The target, an NADPH-dependent FMN reductase-like domain-containing protein from Paracoccaceae, had this sequence: MSPTGGVSPRFRLCRKSIMTTIAIISAGTRTPSQSSALAGCFADRLQGSASSPQPHLIELRTLATSILLATLTGESDTGLRNALQCLQQADAMIMVTPLHNGSYSGLFKMFVDPIEPDAIRSKPVLLAASGGTTRASLALDGPVRSLFGCLRALVAPTVVLATPADWAGPGTPGPELGDRIARASDEIAALIGGLTP

The starting design, a minibinder of 90 residues, had this sequence: SLSQLSALMEMPDGEKATETLVRPQAEPGNEPEARREERLWDLRMQRRFRRVIRALGRREGDDEDTRAATRRQLRDLDRQILDTLREIAQ

Predicted complex (target, then binder):
Amino acid sequence: MSPTGGVSPRFRLCRKSIMTTIAIISAGTRTPSQSSALAGCFADRLQGSASSPQPHLIELRTLATSILLATLTGESDTGLRNALQCLQQADAMIMVTPLHNGSYSGLFKMFVDPIEPDAIRSKPVLLAASGGTTRASLALDGPVRSLFGCLRALVAPTVVLATPADWAGPGTPGPELGDRIARASDEIAALIGGLTP
Amino acid sequence: SLSQLSALMEMPDGEKATETLVRPQAEPGNEPEARREERLWDLRMQRRFRRVIRALGRREGDDEDTRAATRRQLRDLDRQILDTLREIAQ
């Protein structure tokens, strides 16, 4: 029996011994996108070690029509189902949203809407955002964190905000942003049991 | 830094610090047992997460905002653990 309208996993106990994965979601809609640049920085940090989790980047702008149609019809097409399955199968998630009006973007929220309550329960998640002002930390520590709290994901304490001033050049973080990306990336990898000395 | 974090974490009985935890997959026709296994998995992940977060809270270099976020996350996590234990008991 297959689930409909969302991810409804069937589970059996097994131990995976070789490769962990992290699904990295970018909800950026522009080209170029600061959200996608930030997501790329996380992927780059994780790919810098053979023992680190394998990143899988999902650009929501390529699924935007599918996401809207799932909202209107209650059913996900093949592309969206594959993305949701990738998210469900990953050992952790990195969620990057542009900030609009002090909160996650509409596209981000619509992607999250069809996620079944237990599909990401107990899954570690790193929250990140692009854009905004000094008040943007309230969005990450408030509405964005609360969204994943309601889904009972395990939200990592380090969140990453990238404002336009934090970039040294296109796709190149300045020193403070770079340090925060490294800290958050190492943190999420540790939370899924990646590296041991 | 990851080496130091791993050394500080205590693992539940029967788990190794390097072991990748895998979410159990339910077999068709075994829903009540599978649901209990999922809750036990949730509890295992929550306890691991709590240990890691506590270890992170002892790191040097964190500013007060980060330490405050860590404390909030620990309170939310304790609530989640309690809920999971209640579900297992039912």

The target's site had a hydrophobic centre formed by P124, L154, V155, P157 and L191, bordered by charged residues including R121, D141, R145, R152, R183 and E187. The binder covered it with its second and third helices, while the loop preceding helix 2 made further contacts. All structures and binding effects described here are computed estimates, which only experiments could confirm.

Each design was made from the running best, initially the starting sequence, and compared with it. Mutated residues always belong to the binder, and the partners they touch belong to the target.

The first design was R39M+A69N. In helix 2, R39 had rested against the like-charged target R121, while A69 in helix 3 had grazed P157. The predicted effect was negative. The binder shifted, M39 found no steady partner, and N69 only brushed D141, R145 and P157. Removing a possible repulsion may not help when the residue's packing goes with it.

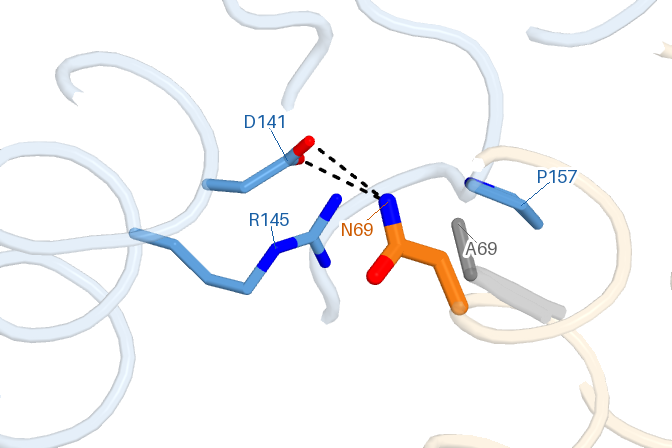
A69N is shown near target D141, R145 and P157, with the old side chain gray, the new one orange and target residues blue. Only one of the repeated predictions is pictured each time, with dashes for its possible hydrogen bonds; some don't hold up in repeat predictions, and the text doesn't count them.

T18G+T20P changed the loop, where binder T18 had touched target T196 and binder T20 had touched the target's own T20. The predicted effect was positive, and this became the running best. P20 kept its predecessor's contact, while G18 and binder E19 formed backbone hydrogen bonds with target G193. Flexible glycine and rigid proline may together have suited a loop shape that allowed this pairing.

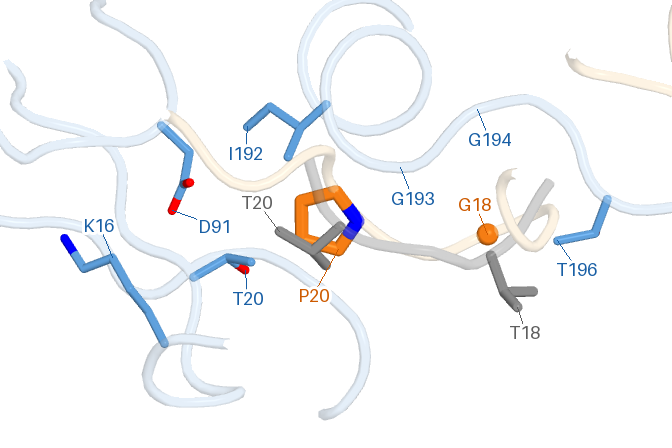
T18G+T20P is shown with target residues including T20, G193 and T196.

In G18T+D62Y, the glycine bonded to target G193 reverted to threonine, and a loop aspartate that had formed a salt bridge with R183 became tyrosine. The predicted effect was neutral, so the running best stood. In a shifted pose, Y62 lay against R183 and hydrogen-bonded to E187, but the backbone bonds to G193 disappeared. A gain and a loss may have cancelled.

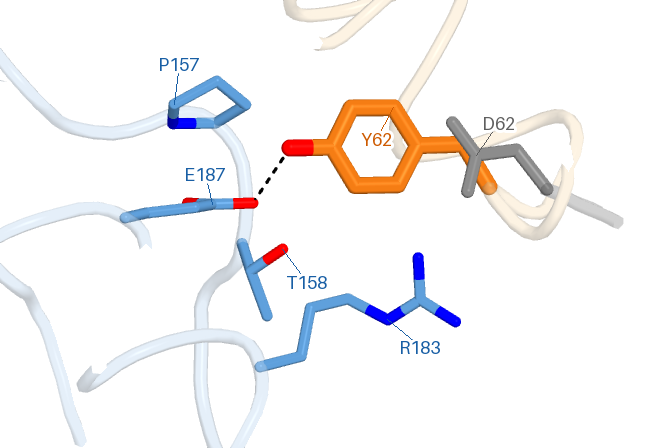
D62Y is shown with target P157, T158, R183 and E187.

G18S+Q73M altered the same glycine along with Q73 in helix 3, which had hydrogen-bonded to target R145 and the backbone of V155. This pair had a negative predicted effect. S18 merely grazed T196, and M73 leaned on P157 without making glutamine's hydrogen bonds. The loss of polar contacts at either position could explain the result.

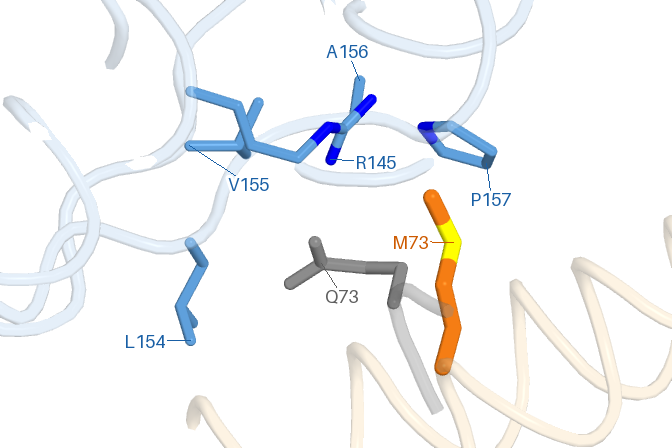
Q73M appears beside target R145 and the stretch from L154 to P157.

Next came P20E+Q25N, both in the loop. P20 had contacted target T20, whereas Q25 had no consistent partner. The predicted effect was negative. E20 made only glancing contacts, including with target R15 and K16, and the backbone bonds to G193 were lost. This fits a role for proline in shaping the loop, though Q25N may have contributed.

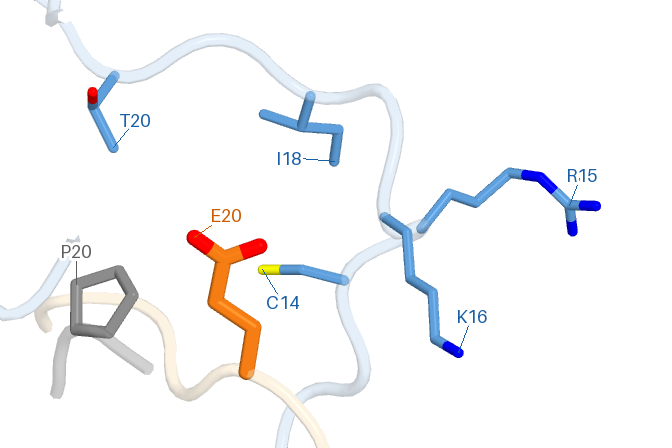
P20E is shown near target R15, K16 and T20, with the old binder laid onto the new pose.

R23F+R48G replaced two arginines that had hydrogen-bonded to the target's backbone, R23 from the loop to R121 and R48 from helix 2 to I192. Here the predicted effect was negative. The binder adopted a different pose, with F23 against target L84 and G48 scarcely reaching L195. The arginines had probably helped to set the binder's orientation.

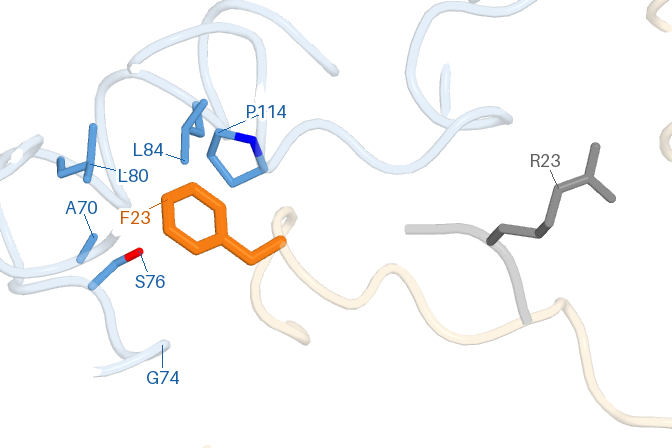
R23F is shown near target L80, L84 and P114, with the old binder superimposed on the new pose.

T70I changed a single helix 3 residue that had lightly touched target P157. Its predicted effect was negative. I70 settled against P157, but binder T66 lost its hydrogen bond to R180, and binder Q73 and Q80 lost their packing against V155 and R152, respectively. The closer local fit apparently came at a cost along the helix.

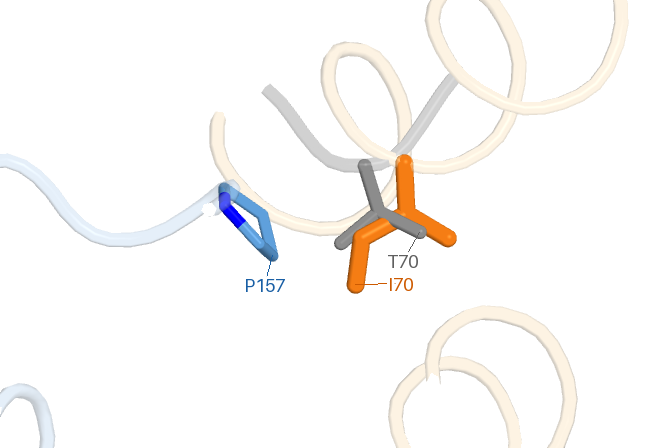
T70I is shown next to target P157.

M45I+L56W lay in helix 2, where M45 had rested on target P124 and L56 on E187 and L195. The predicted effect was strongly negative. W56 hydrogen-bonded to E187, but I45 no longer reached P124, and the shifted binder lost its loop bonds to G193. Isoleucine's shorter reach, tryptophan's bulk or both may have unseated the helix.

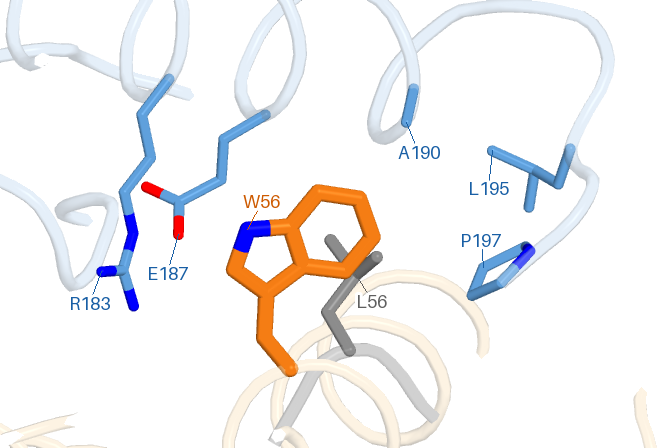
L56W appears among target R183, E187, A190, L195 and P197.

D42L+Q73W replaced D42 of helix 2, which had made a salt bridge with target R121 and a hydrogen bond with S122, and the glutamine bonded to R145 and V155. A large negative predicted effect followed, and the pose shifted. L42 kept only packing against R121. W73 retained the V155 bond and spread over V155 to P157, but lost R145. Added hydrophobic surface seemed a poor substitute for matched polar groups.

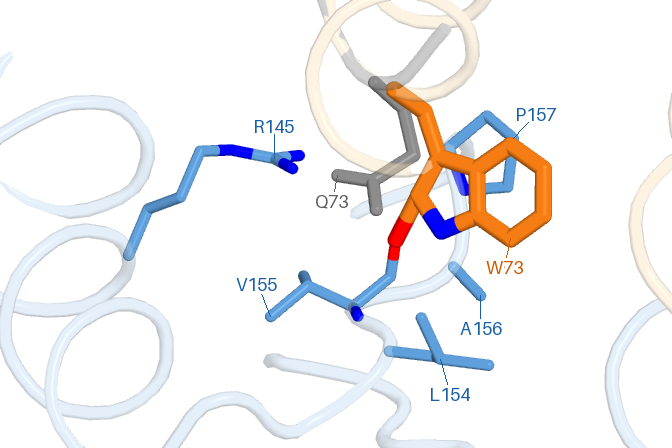
Q73W is shown with target R145, V155, A156 and P157.

Q73S changed that glutamine, the partner of target R145 and V155, on its own. The predicted effect was positive, and the mutation joined the running best. Serine preserved the hydrogen bonds to both residues and touched P157, while binder D76 gained a salt bridge with R145. A shorter polar side chain may have let the helix sit more snugly while doing the same chemical job.

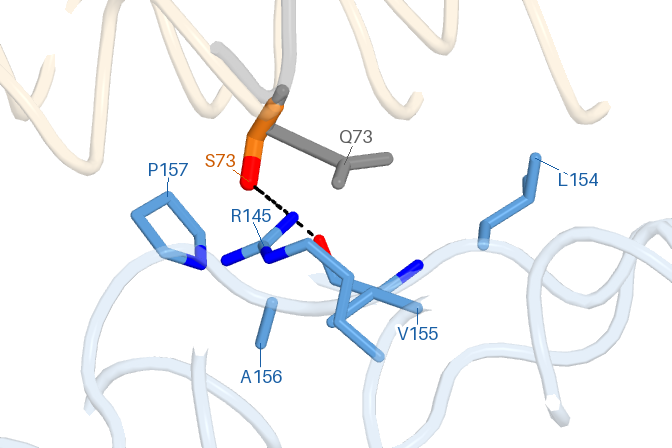
Q73S is shown with target R145, V155, A156 and P157.

S73L+E87N altered this serine, bonded to R145 and V155, together with E87 farther along helix 3, which had formed salt bridges with target R121 and R152. The predicted effect was sharply negative. L73 touched only P157, and N87 had no stable contact. Leucine's side chain cannot hydrogen-bond and asparagine carries no charge, so either mutation could have been costly.

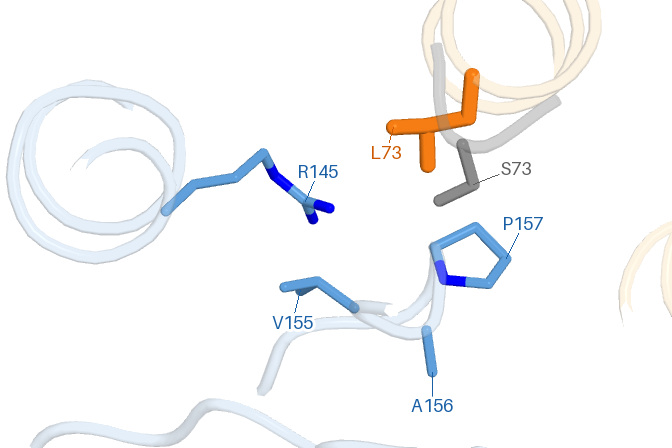
S73L appears beside target R145, V155, A156 and P157.

G18A+E87K changed the glycine paired with target G193 and the glutamate paired with R121 and R152. For this design, the predicted effect was strongly negative. A18 contacted P197 in place of G193, and K87 brought a positive charge close to R152. Both designs lacking E87 fared badly, suggesting that an acid suits this spot, although neither changed it alone.

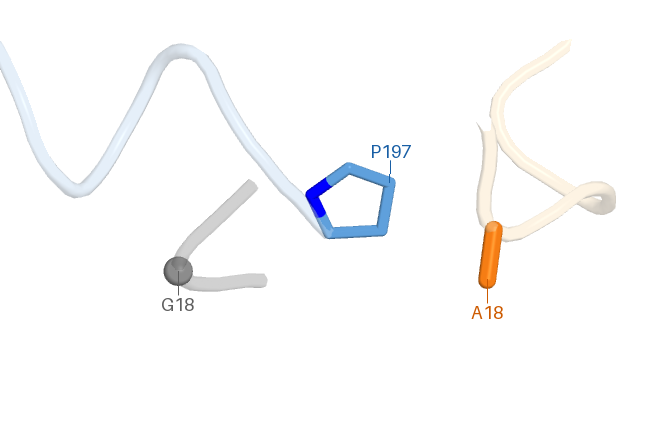
G18A is shown by target P197, with the old binder laid onto the new pose.

In Q46Y+I53V, both positions lay in helix 2, where Q46 had contacted target L154 and I53 had contacted P157. The predicted effect was large and negative. Those contacts survived, and Y46 added a hydrogen bond to R121, but the binder shifted and its G18 and P20 lost their partners. Accommodating a larger ring and a smaller aliphatic group may have displaced the loop.

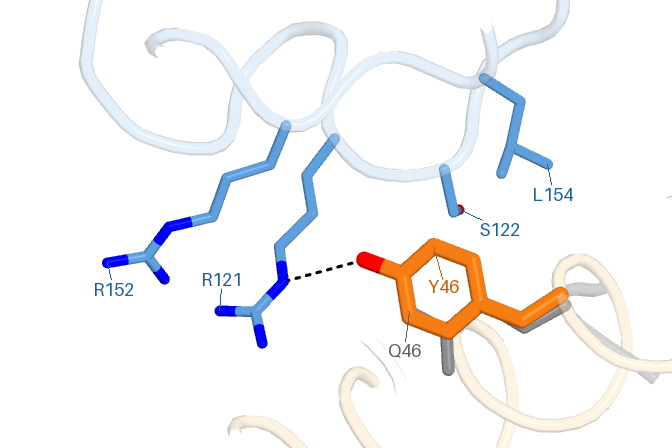
Q46Y is shown among target R121, S122, R152 and L154.

F49W+T70S involved the middle of the site, where F49 of helix 2 had nestled among target P124, L154, V155 and L191, and T70 had grazed P157. The predicted effect was heavily negative. W49 contacted L154, A156 and L191 but lost P124 and V155 as the pose shifted, while S70 still only brushed P157. Tryptophan was plausibly too large for this patch, though it was not tested alone.

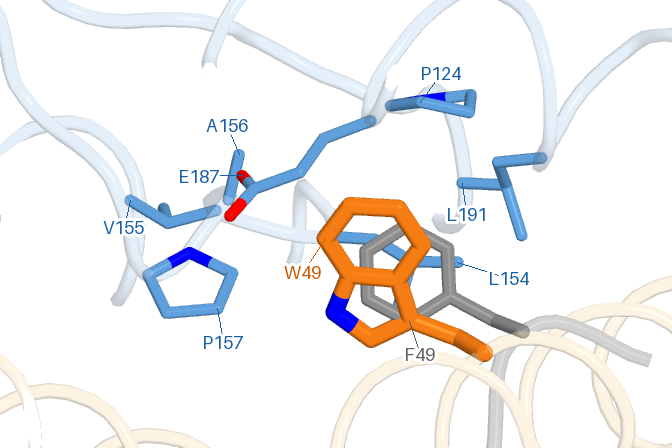
F49W appears with target residues including P124, L154, V155 and L191.

T66Y+T70I changed two helix 3 threonines with only faint contacts, T66 near target R180 and R183 and T70 near P157. The predicted effect was positive, and both mutations entered the running best. Y66 lay against R183 and hydrogen-bonded to E187, while I70 rested on P157. In the shifted pose, binder R39 gained a salt bridge with D118, and binder D63 replaced D62 as a partner of target R183. T70I alone had been negative before Q73S was adopted, so either tyrosine outweighed its cost or isoleucine suited the new surroundings.

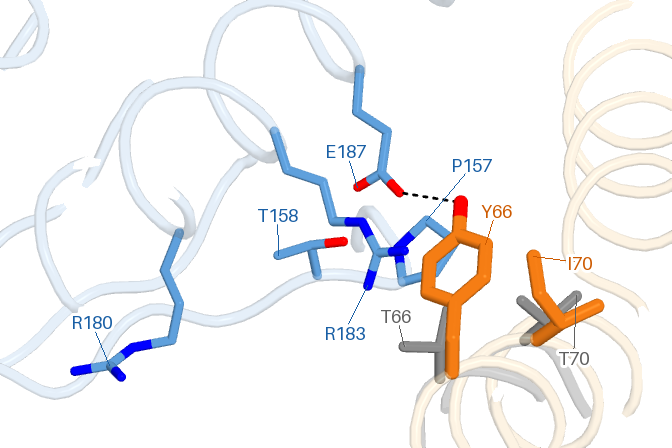
T66Y+T70I is shown with target P157, T158, R180, R183 and E187.

D65E lengthened an acidic residue in helix 3 that had no steady target contact. The predicted effect was neutral, and the mutation was not kept. E65 likewise found no partner, as might be expected of a conservative change outside the interface. Binder S73 lost its hydrogen bond to R145 without an evident penalty.

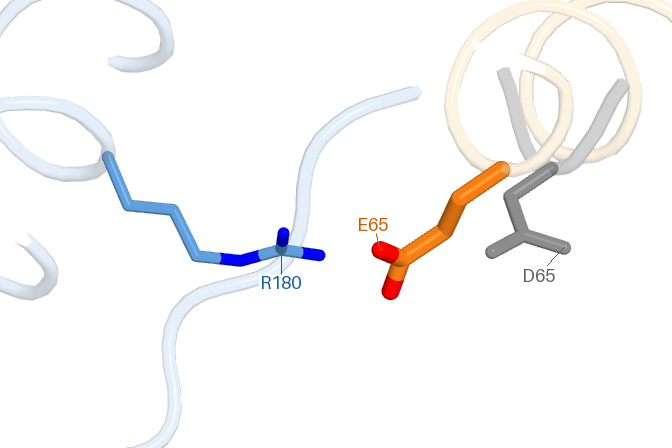
D65E is shown with target R180.

A17V+L56K replaced a loop alanine with no regular partner and a helix 2 leucine that by now only skimmed target E187. The predicted effect was negligible, leaving the running best in place. V17 touched T196 and K56 lay against E187 without forming a salt bridge, while binder S73 lost contact with P157. These modest changes may have balanced out.

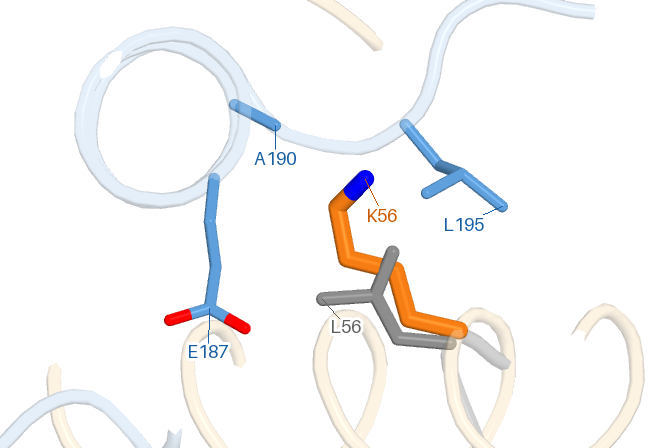
L56K appears beside target E187, A190 and L195.

E60D+R72T altered two salt-bridging residues. Loop residue E60 had paired with target R183, and R72 of helix 3 had paired with D141 while lying against the like-charged R145. The predicted effect was neutral, and neither mutation was retained. D60 hardly reached R183, and T72 kept only packing against R145. Relief of repulsion may have offset the lost salt bridges.

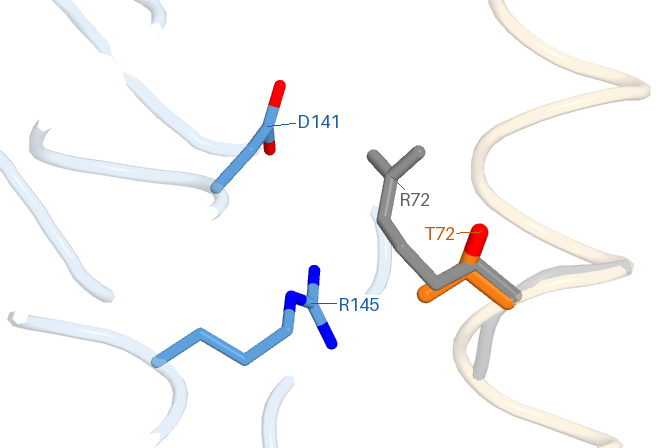
R72T is shown with target D141 and R145.

The best design overall was T18G+T20P+T66Y+T70I+Q73S. Relative to the start, its predicted effect was strongly positive, and its interface was modelled with confidence.

Its sequence was: SLSQLSALMEMPDGEKAGEPLVRPQAEPGNEPEARREERLWDLRMQRRFRRVIRALGRREGDDEDYRAAIRRSLRDLDRQILDTLREIAQ

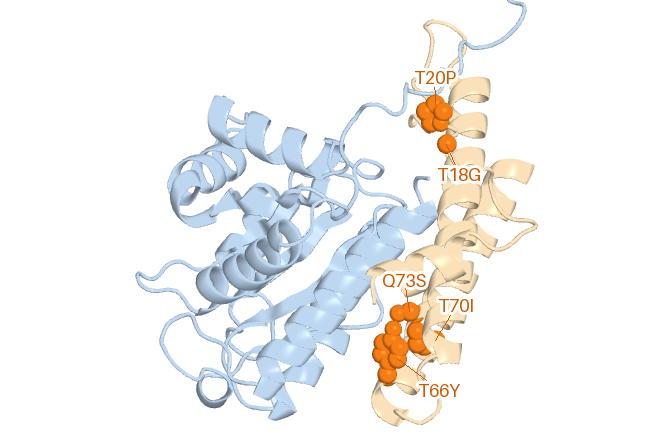
The whole final complex is shown with the target pale blue, the binder pale orange and the side chains that differ from the start as orange spheres.

For this target, the predictions favored a closely fitted hydrophobic centre surrounded by matched polar contacts. In the centre, binder F49 covered target P124, L154 and L191, with the aliphatic V52 against A190 and L191, and I53 and I70 against P157. Binder position 73 did best with a small hydrogen-bonding serine that reached the backbone of target V155, while its bond to R145 appeared dispensable.

Around the edge, the favored design placed acids at binder positions 42, 76 and 87, facing target R121, R145 and R152, and a tyrosine at 66 beside R183 and E187. In the binder's loop, the predictions preferred glycine at 18 together with proline at 20, whereas changes at binder positions 17, 60, 65 and 72 were tolerated without gain.

The predictions disfavored designs that removed the acids at 42 or 87, put hydrophobic side chains at 73, replaced the arginines at 23 and 48, or introduced larger aromatic rings at 46, 49 or 56. Because those mutations came in pairs, each warning is an inference, but together they suggest that a new contact is worth little if it disturbs the fit elsewhere.